Interviewer: How does the starting design sit on its target, large ribosomal subunit protein eL31?

Target: MAPAKKGGEKKKGRSAINEVVTREYTINIHKRIHGVGFKKRAPRALKEIRKFAMKEMGTPDVRIDTRLNKAVWAKGIRNVPYRIRVRLSRKRNEDEDSPNKLYTLVTYVPVTTFKGLQTVNVDEN

Starting binder: SEEELEELRRIYYRMVRTLREFREDIRENPGGEDEEENAELAEIIEQNIRDMAEMIREEAEREAQQ

Modelled complex:
């Protein structure tokens, strides 16, 4: 007989190592920066987008794609978009030295209308 | 493309100028309630600028290769 196991010990890592999850969201920037001084709006908008991604994807490592950065800053610090469509992609961090195994990439999705857009899961298969 | 690279640079330099002006405004109004928030925002703007600079560098390398 094999030695008795204690039970409850982890048999193997079941973490979501290979869970590449991609979802598209519409973020209401206007609501999230309500009351923010007009000289602070663009950096605050990106801060709020980062916080949104951390909450939705559960990763502290969030990377803003430059196209999104560009979209928020395109008309200066004051004139940020009211709404923005983004794609949140949770990916495996290839840097083995990183303290986080997963990170979230936030990319810009250009749209002509926000009507009817809902949060959708984008399968990676 | 060369056109995309020039647009990125234009936005980048506007961001750099904006950070300079933001820091000047902070210096001219010391001791406000917003001092900690303003310091955080300046750091965020710096990070936004660094990210843009990296993308510009990568795009410039792509253009140099073709």
């Amino acid at each position: 007989m094999a030695p008795a196991k204690k039970g409850g010990e982890k048999k193997k890592g079941r973490s979501a190592i290979n869970e590449v999850v991609t979802r598209e969201y519409t973020i209401n920037i206007h609501k999230r920066i309500h009351g923010v001084g007009f000289k602070k709006r663009a950096p605050r908008a990106l801060k709020e987008i980062r916080k949104f991604a951390m909450k939705e994807m559960g990763t502290p490592d969030v990377r803003i794609d430059t196209r999104l950065n560009k979209a928020v800053w395109a008309k200066g610090i004051r004139n940020v978009p009211y709404r923005i469509r983004v794609r949140l992609s949770r990916k495996r961090n290839e840097d083995e030295d990183s303290p986080n195994k997963l990170y979230t990439l936030v990319t810009y999705v250009p749209v002509t209308t926000f009507k009817g857009l809902q949060t959708v899961n984008v399968d990676e298969n | 493309s060369e056109e995309e690279l020039e647009e990125l640079r234009r936005i980048y330099y506007r961001m750099v100028r904006t950070l300079r002006e933001f820091r000047e405004d902070i210096r001219e109004n010391p001791g406000g309630e917003d001092e900690e928030e303003n310091a955080e925002l300046a750091e965020i703007i710096e990070q936004n600028i660094r990210d843009m600079a990296e993308m510009i560098r990568e795009e410039a390398e792509r253009e140099a290769q073709q």

Designer: Two binder helices cover a largely helical, positively charged surface. Binder I11, M15, T18 and I45 surround target W73, while binder D25, D34, E37 and E40 form salt bridges among target K39, K40, R44 and K47. All structures and outcomes here are model predictions, untested by experiment.

Interviewer: The first round makes binder substitutions E37→N and I45→Q. E37 pairs with target K40 and R44, and I45 rests against target P43 and W73. What happens?

Designer: Computed binding goes down sharply, so the starting design remains the parent sequence. The complex cannot be modelled reliably; losing a charge, losing a hydrophobic side chain, or both could be responsible.

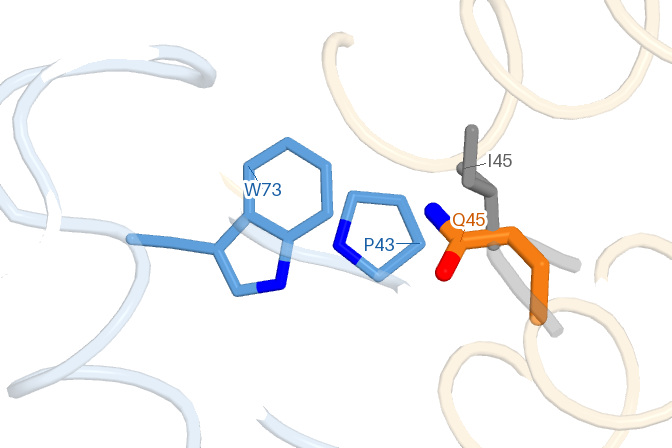
Binder I45→Q is shown with the old side chain gray, the new one orange, and target P43 and W73 blue. Dashes in these pictures mark polar contacts in a single prediction; the description keeps to bonds found in a majority of the models.

Interviewer: What about R14→W with N48→S? R14 hydrogen-bonds to target A74's backbone, and N48 to target N69 and W73.

Designer: Predicted binding is improved, and both enter the parent sequence. W14 lies against target K75 and G76. S48 keeps the hydrogen bonds, adds another to N69 and nestles against W73. Serine may let the helix settle closer, though either substitution could supply the gain.

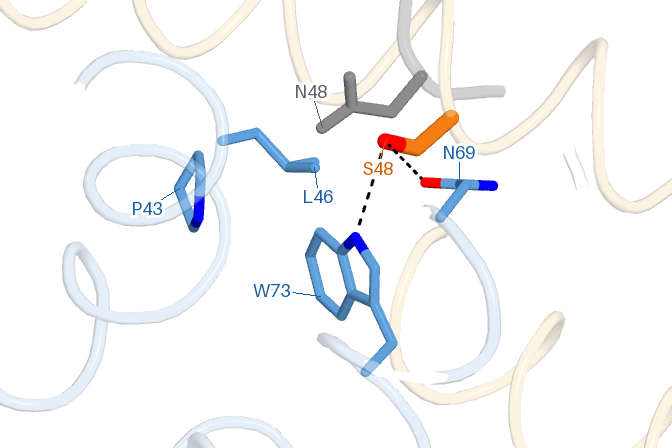
Binder N48→S is shown with target P43, L46, N69 and W73.

Interviewer: Next come D34→T and E37→N. Both acids pair with target K40, and E37 also with R44.

Designer: These are expected to reduce affinity. T34 has no lasting contact and N37 only grazes target K47. Neutral side chains probably suit this basic patch less well.

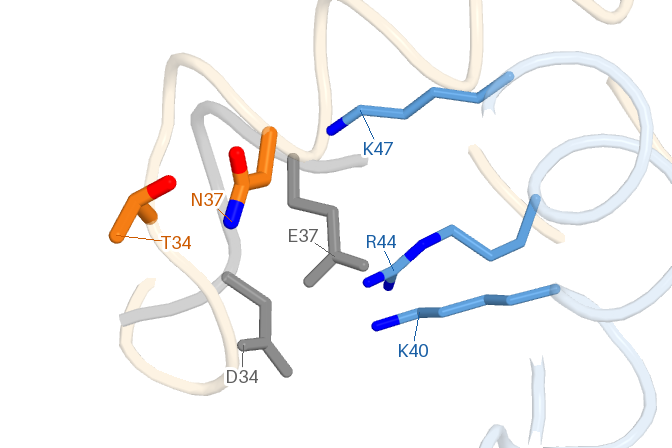
Binder D34→T and E37→N appear with target K40, R44 and K47.

Interviewer: And I11→L with D25→R? I11 touches target K70, W73 and A74; D25 pairs with target K39.

Designer: Computed binding goes down. L11 loses W73, and R25 merely brushes target K40. Altered branching and a positive charge facing lysines are both plausible costs.

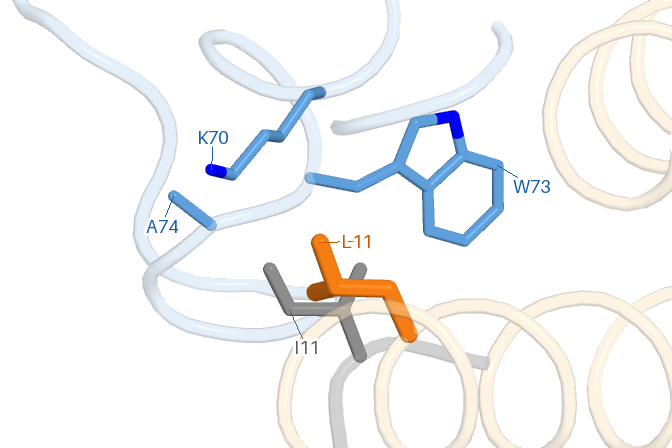
Binder I11→L is shown with target K70, W73 and A74.

Interviewer: How about D25→Q and M55→T? D25 has that K39 salt bridge, and M55 spans target T66, R67 and K70.

Designer: They are predicted to be strongly deleterious. Q25 hardly reaches K39, while T55 keeps only T66, adding a hydrogen bond there. Binder S48 also loses its hydrogen bond to target W73, so the disturbance may extend to the centre.

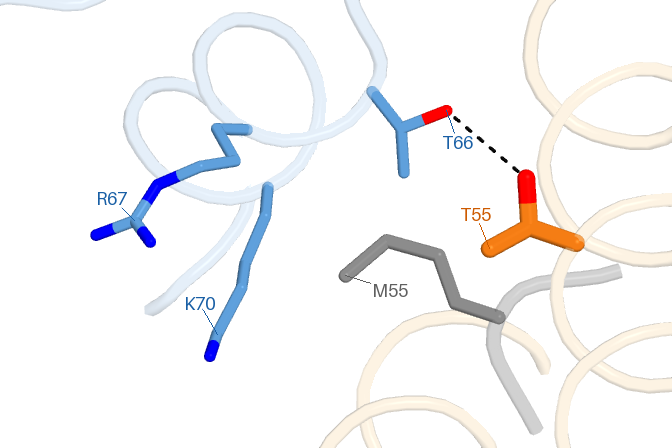
Binder M55→T appears with target T66, R67 and K70.

Interviewer: I44→E comes alone. The isoleucine sits against target P43, L46 and K47.

Designer: Predicted binding is reduced. E44 retains P43 and L46 and gains a salt bridge to target R50, but leaves K47, and binder I11 loses target W73. The ion pair apparently cannot replace isoleucine's hydrophobic fit.

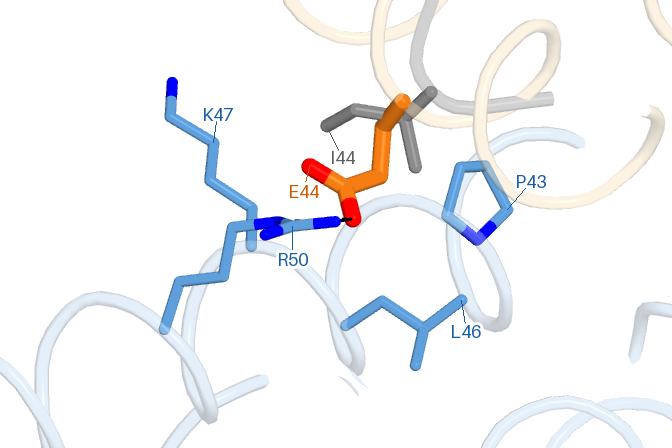
Binder I44→E is shown with target P43, L46, K47 and R50.

Interviewer: What of E21→R with I45→F? E21 skims target K39, while I45 meets target P43 and W73.

Designer: The pair is expected to reduce affinity greatly. R21 finds no stable partner. F45 touches target W73 and I77 but leaves P43, and binder I11 and T18 both lose W73. The larger ring may crowd that cluster.

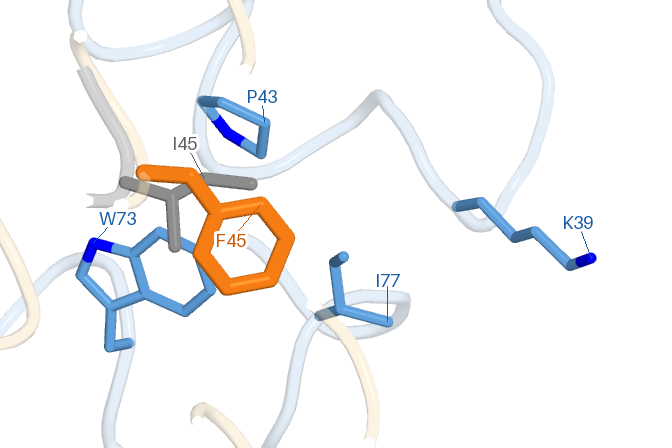
Binder I45→F appears with target K39, P43, W73 and I77.

Interviewer: Now I11→V and I44→V. I11 contacts target K70, W73 and A74; I44 contacts target P43, L46 and K47.

Designer: This is predicted to impair binding. V11 keeps only W73, and V44 loses K47. Valine, one carbon smaller, probably lacks the reach at one or both sites.

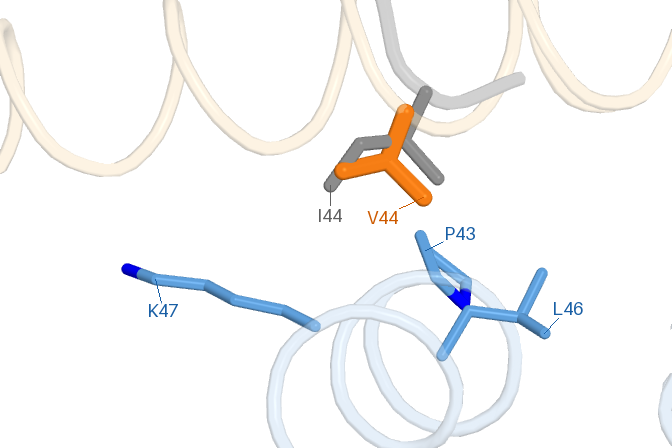
Binder I44→V is shown with target P43, L46 and K47.

Interviewer: And E21→W with L41→F? E21 grazes target K39, and L41 lies on target K40 and P43.

Designer: Predicted binding is essentially unchanged, so the parent sequence stays. W21 leans on K39 and F41 adds target R44, but binder E7 and D25 lose their salt bridges. Gains and losses may cancel.

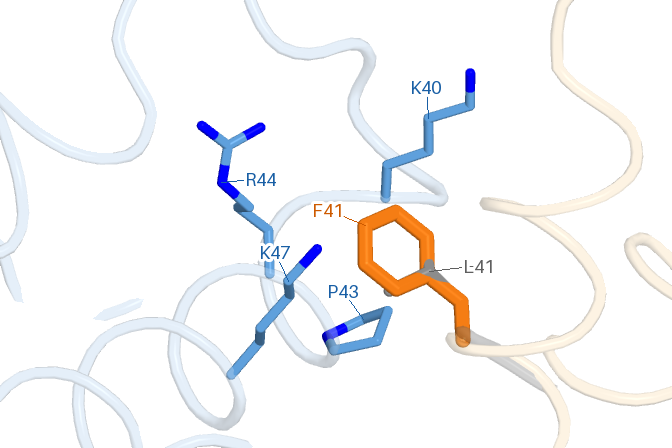
Binder L41→F appears with target K40, P43, R44 and K47.

Interviewer: Next are W14→Y and S48→H. W14 covers target K75 and G76; S48 hydrogen-bonds to target N69 and W73.

Designer: Computed binding goes down steeply. Y14 trades K75 for target W73 and a hydrogen bond to I77's backbone. H48 still bonds to N69 and W73 and touches target L46, which binder I44 loses. Histidine may be too bulky here, though tyrosine could share the blame.

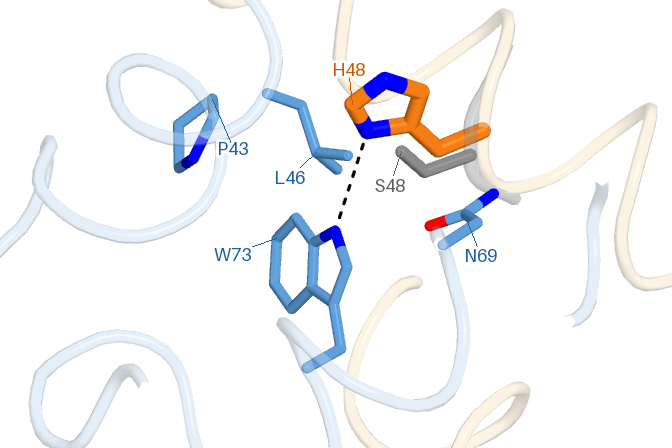
Binder S48→H is shown with target P43, L46, N69 and W73.

Interviewer: What does F22→L do alone? The phenylalanine rests against target K39 and K40.

Designer: It is expected to enhance affinity and joins the parent sequence. L22 only brushes K40, binder L41 gains target R44, and binder D34 loses its K40 salt bridge. These contacts don't readily explain the gain.

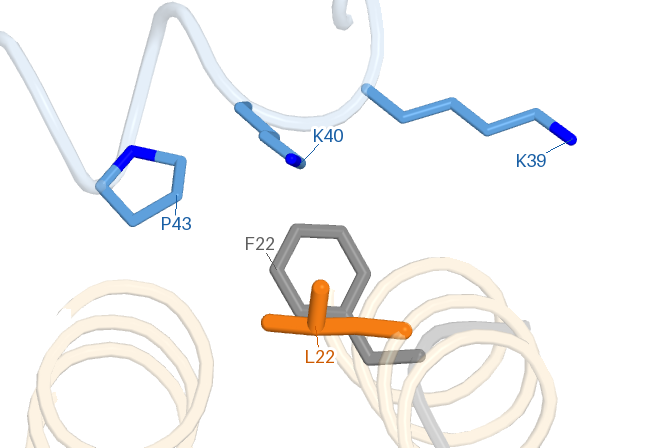
Binder F22→L appears with target K39, K40 and P43.

Interviewer: And E7→H? In this parent sequence, E7 scarcely reaches target K70.

Designer: It is predicted to be neutral and isn't kept. H7 skims target K70 and A74, while binder E4 picks up a salt bridge to K70. Position 7 seems peripheral.

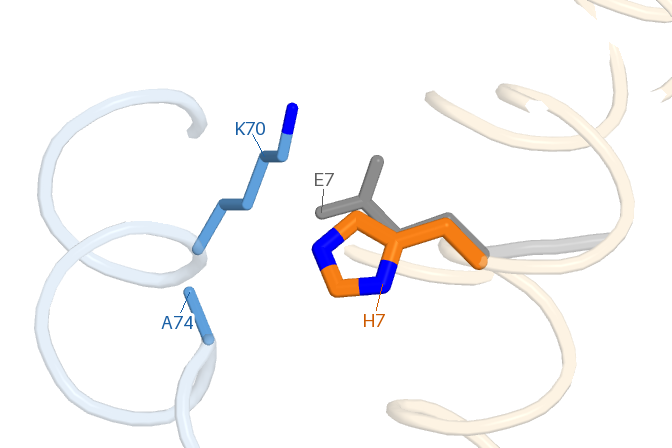
Binder E7→H is shown with target K70 and A74.

Interviewer: How about L22→A with L41→E? L22 grazes target K40, and L41 covers target K40, P43 and R44.

Designer: Predicted binding is greatly reduced. A22 makes no persistent contact, E41 loses R44, and binder N38 loses its hydrogen bond to K40. Position 41 may need hydrophobic bulk, although shrinking residue 22 could also matter.

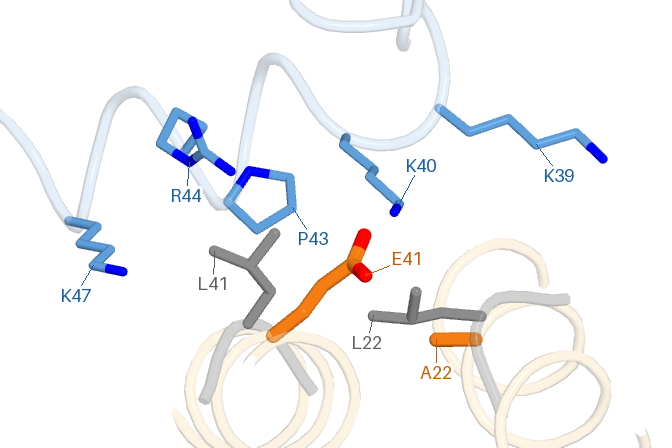
Binder L22→A and L41→E appear with target K39, K40, P43, R44 and K47.

Interviewer: Then E21→L and D25→E? E21 now lies against target K39, and D25 has no consistent partner.

Designer: These are predicted to be beneficial, and both are carried forward. L21 hardly meets K39, but E25 runs alongside it and forms salt bridges with target K39 and K40. Glutamate's extra reach is a likely reason, though its effect isn't isolated.

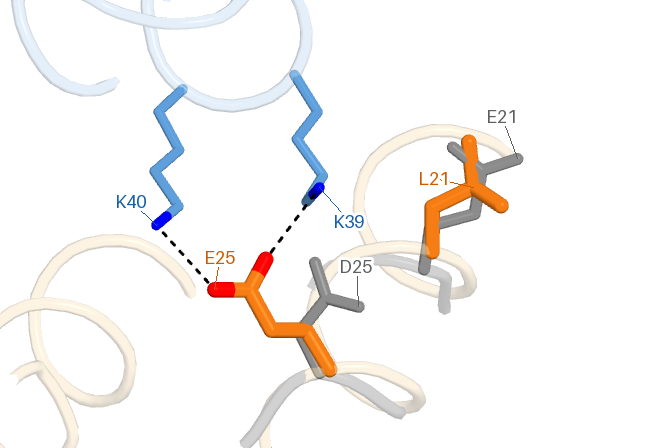
Binder E21→L and D25→E are shown with target K39 and K40.

Interviewer: What about N38→M and D51→F? N38 hydrogen-bonds to target K40, and D51 touches target T66.

Designer: Computed binding goes down. M38 contacts K40 without the hydrogen bond, F51 spreads over target I64, T66 and N69, and binder E37 loses a salt bridge to target K47. The polar losses may outweigh the added packing.

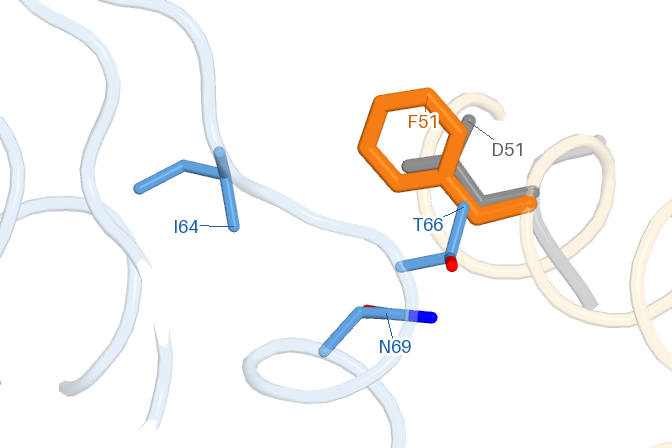
Binder D51→F appears with target I64, T66 and N69.

Interviewer: And E25→M with L41→E? E25 pairs with target K39 and K40; L41 sits on target K40 and P43.

Designer: They are predicted to impair binding severely. M25 only grazes K40, while E41 keeps P43 and forms salt bridges with target K40, R44 and K47. Those apparently cannot offset losing E25's bridges, leucine's hydrophobic surface, or both.

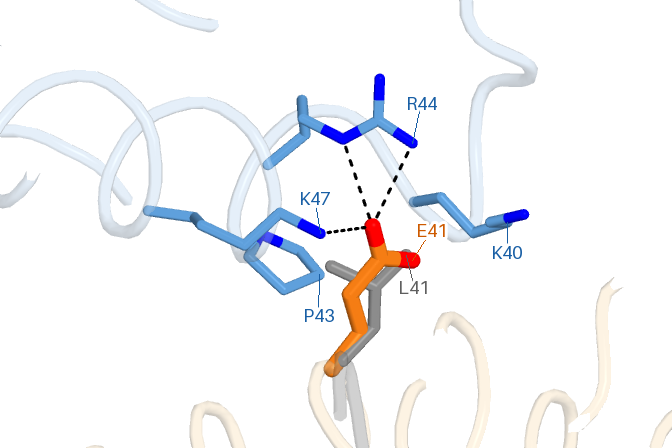
Binder L41→E is shown with target K40, P43, R44 and K47.

Interviewer: Which design comes out best overall?

Designer: The one carrying R14→W, E21→L, F22→L, D25→E and N48→S. Its predicted binding is greatly improved over the start, and its interface is modelled with confidence.

Final binder: SEEELEELRRIYYWMVRTLRLLREEIRENPGGEDEEENAELAEIIEQSIRDMAEMIREEAEREAQQ

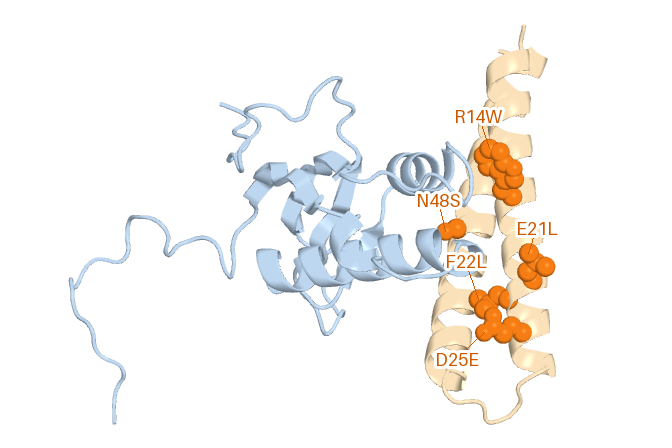
The final complex shows the target pale blue, the binder pale orange, and side chains differing from the start as orange spheres.

Interviewer: So what does this target want from a binder?

Designer: The predictions favor a closely fitted hydrophobic centre: binder I11, M15, T18 and I45 around target W73, with binder L41 and I44 over target P43. They favor small, hydrogen-bonding serine at binder position 48 and tryptophan at 14, against the target loop at K75 and G76. Binder L8, M52 and M55 lie along target K70.

At the basic edge, they favor binder E25, E37 and E40 reaching target K39, K40, R44 and K47, alongside binder N38's hydrogen bond, and leucine over phenylalanine at 22.

They disfavor glutamate at binder position 44. Paired substitutions, where blame is less certain, also caution against glutamate at 41, removing the edge acids, reshaping the isoleucines and enlarging residue 48. Extra contacts or salt bridges alone don't ensure better predicted binding, especially when they displace a well-fitted hydrophobic side chain.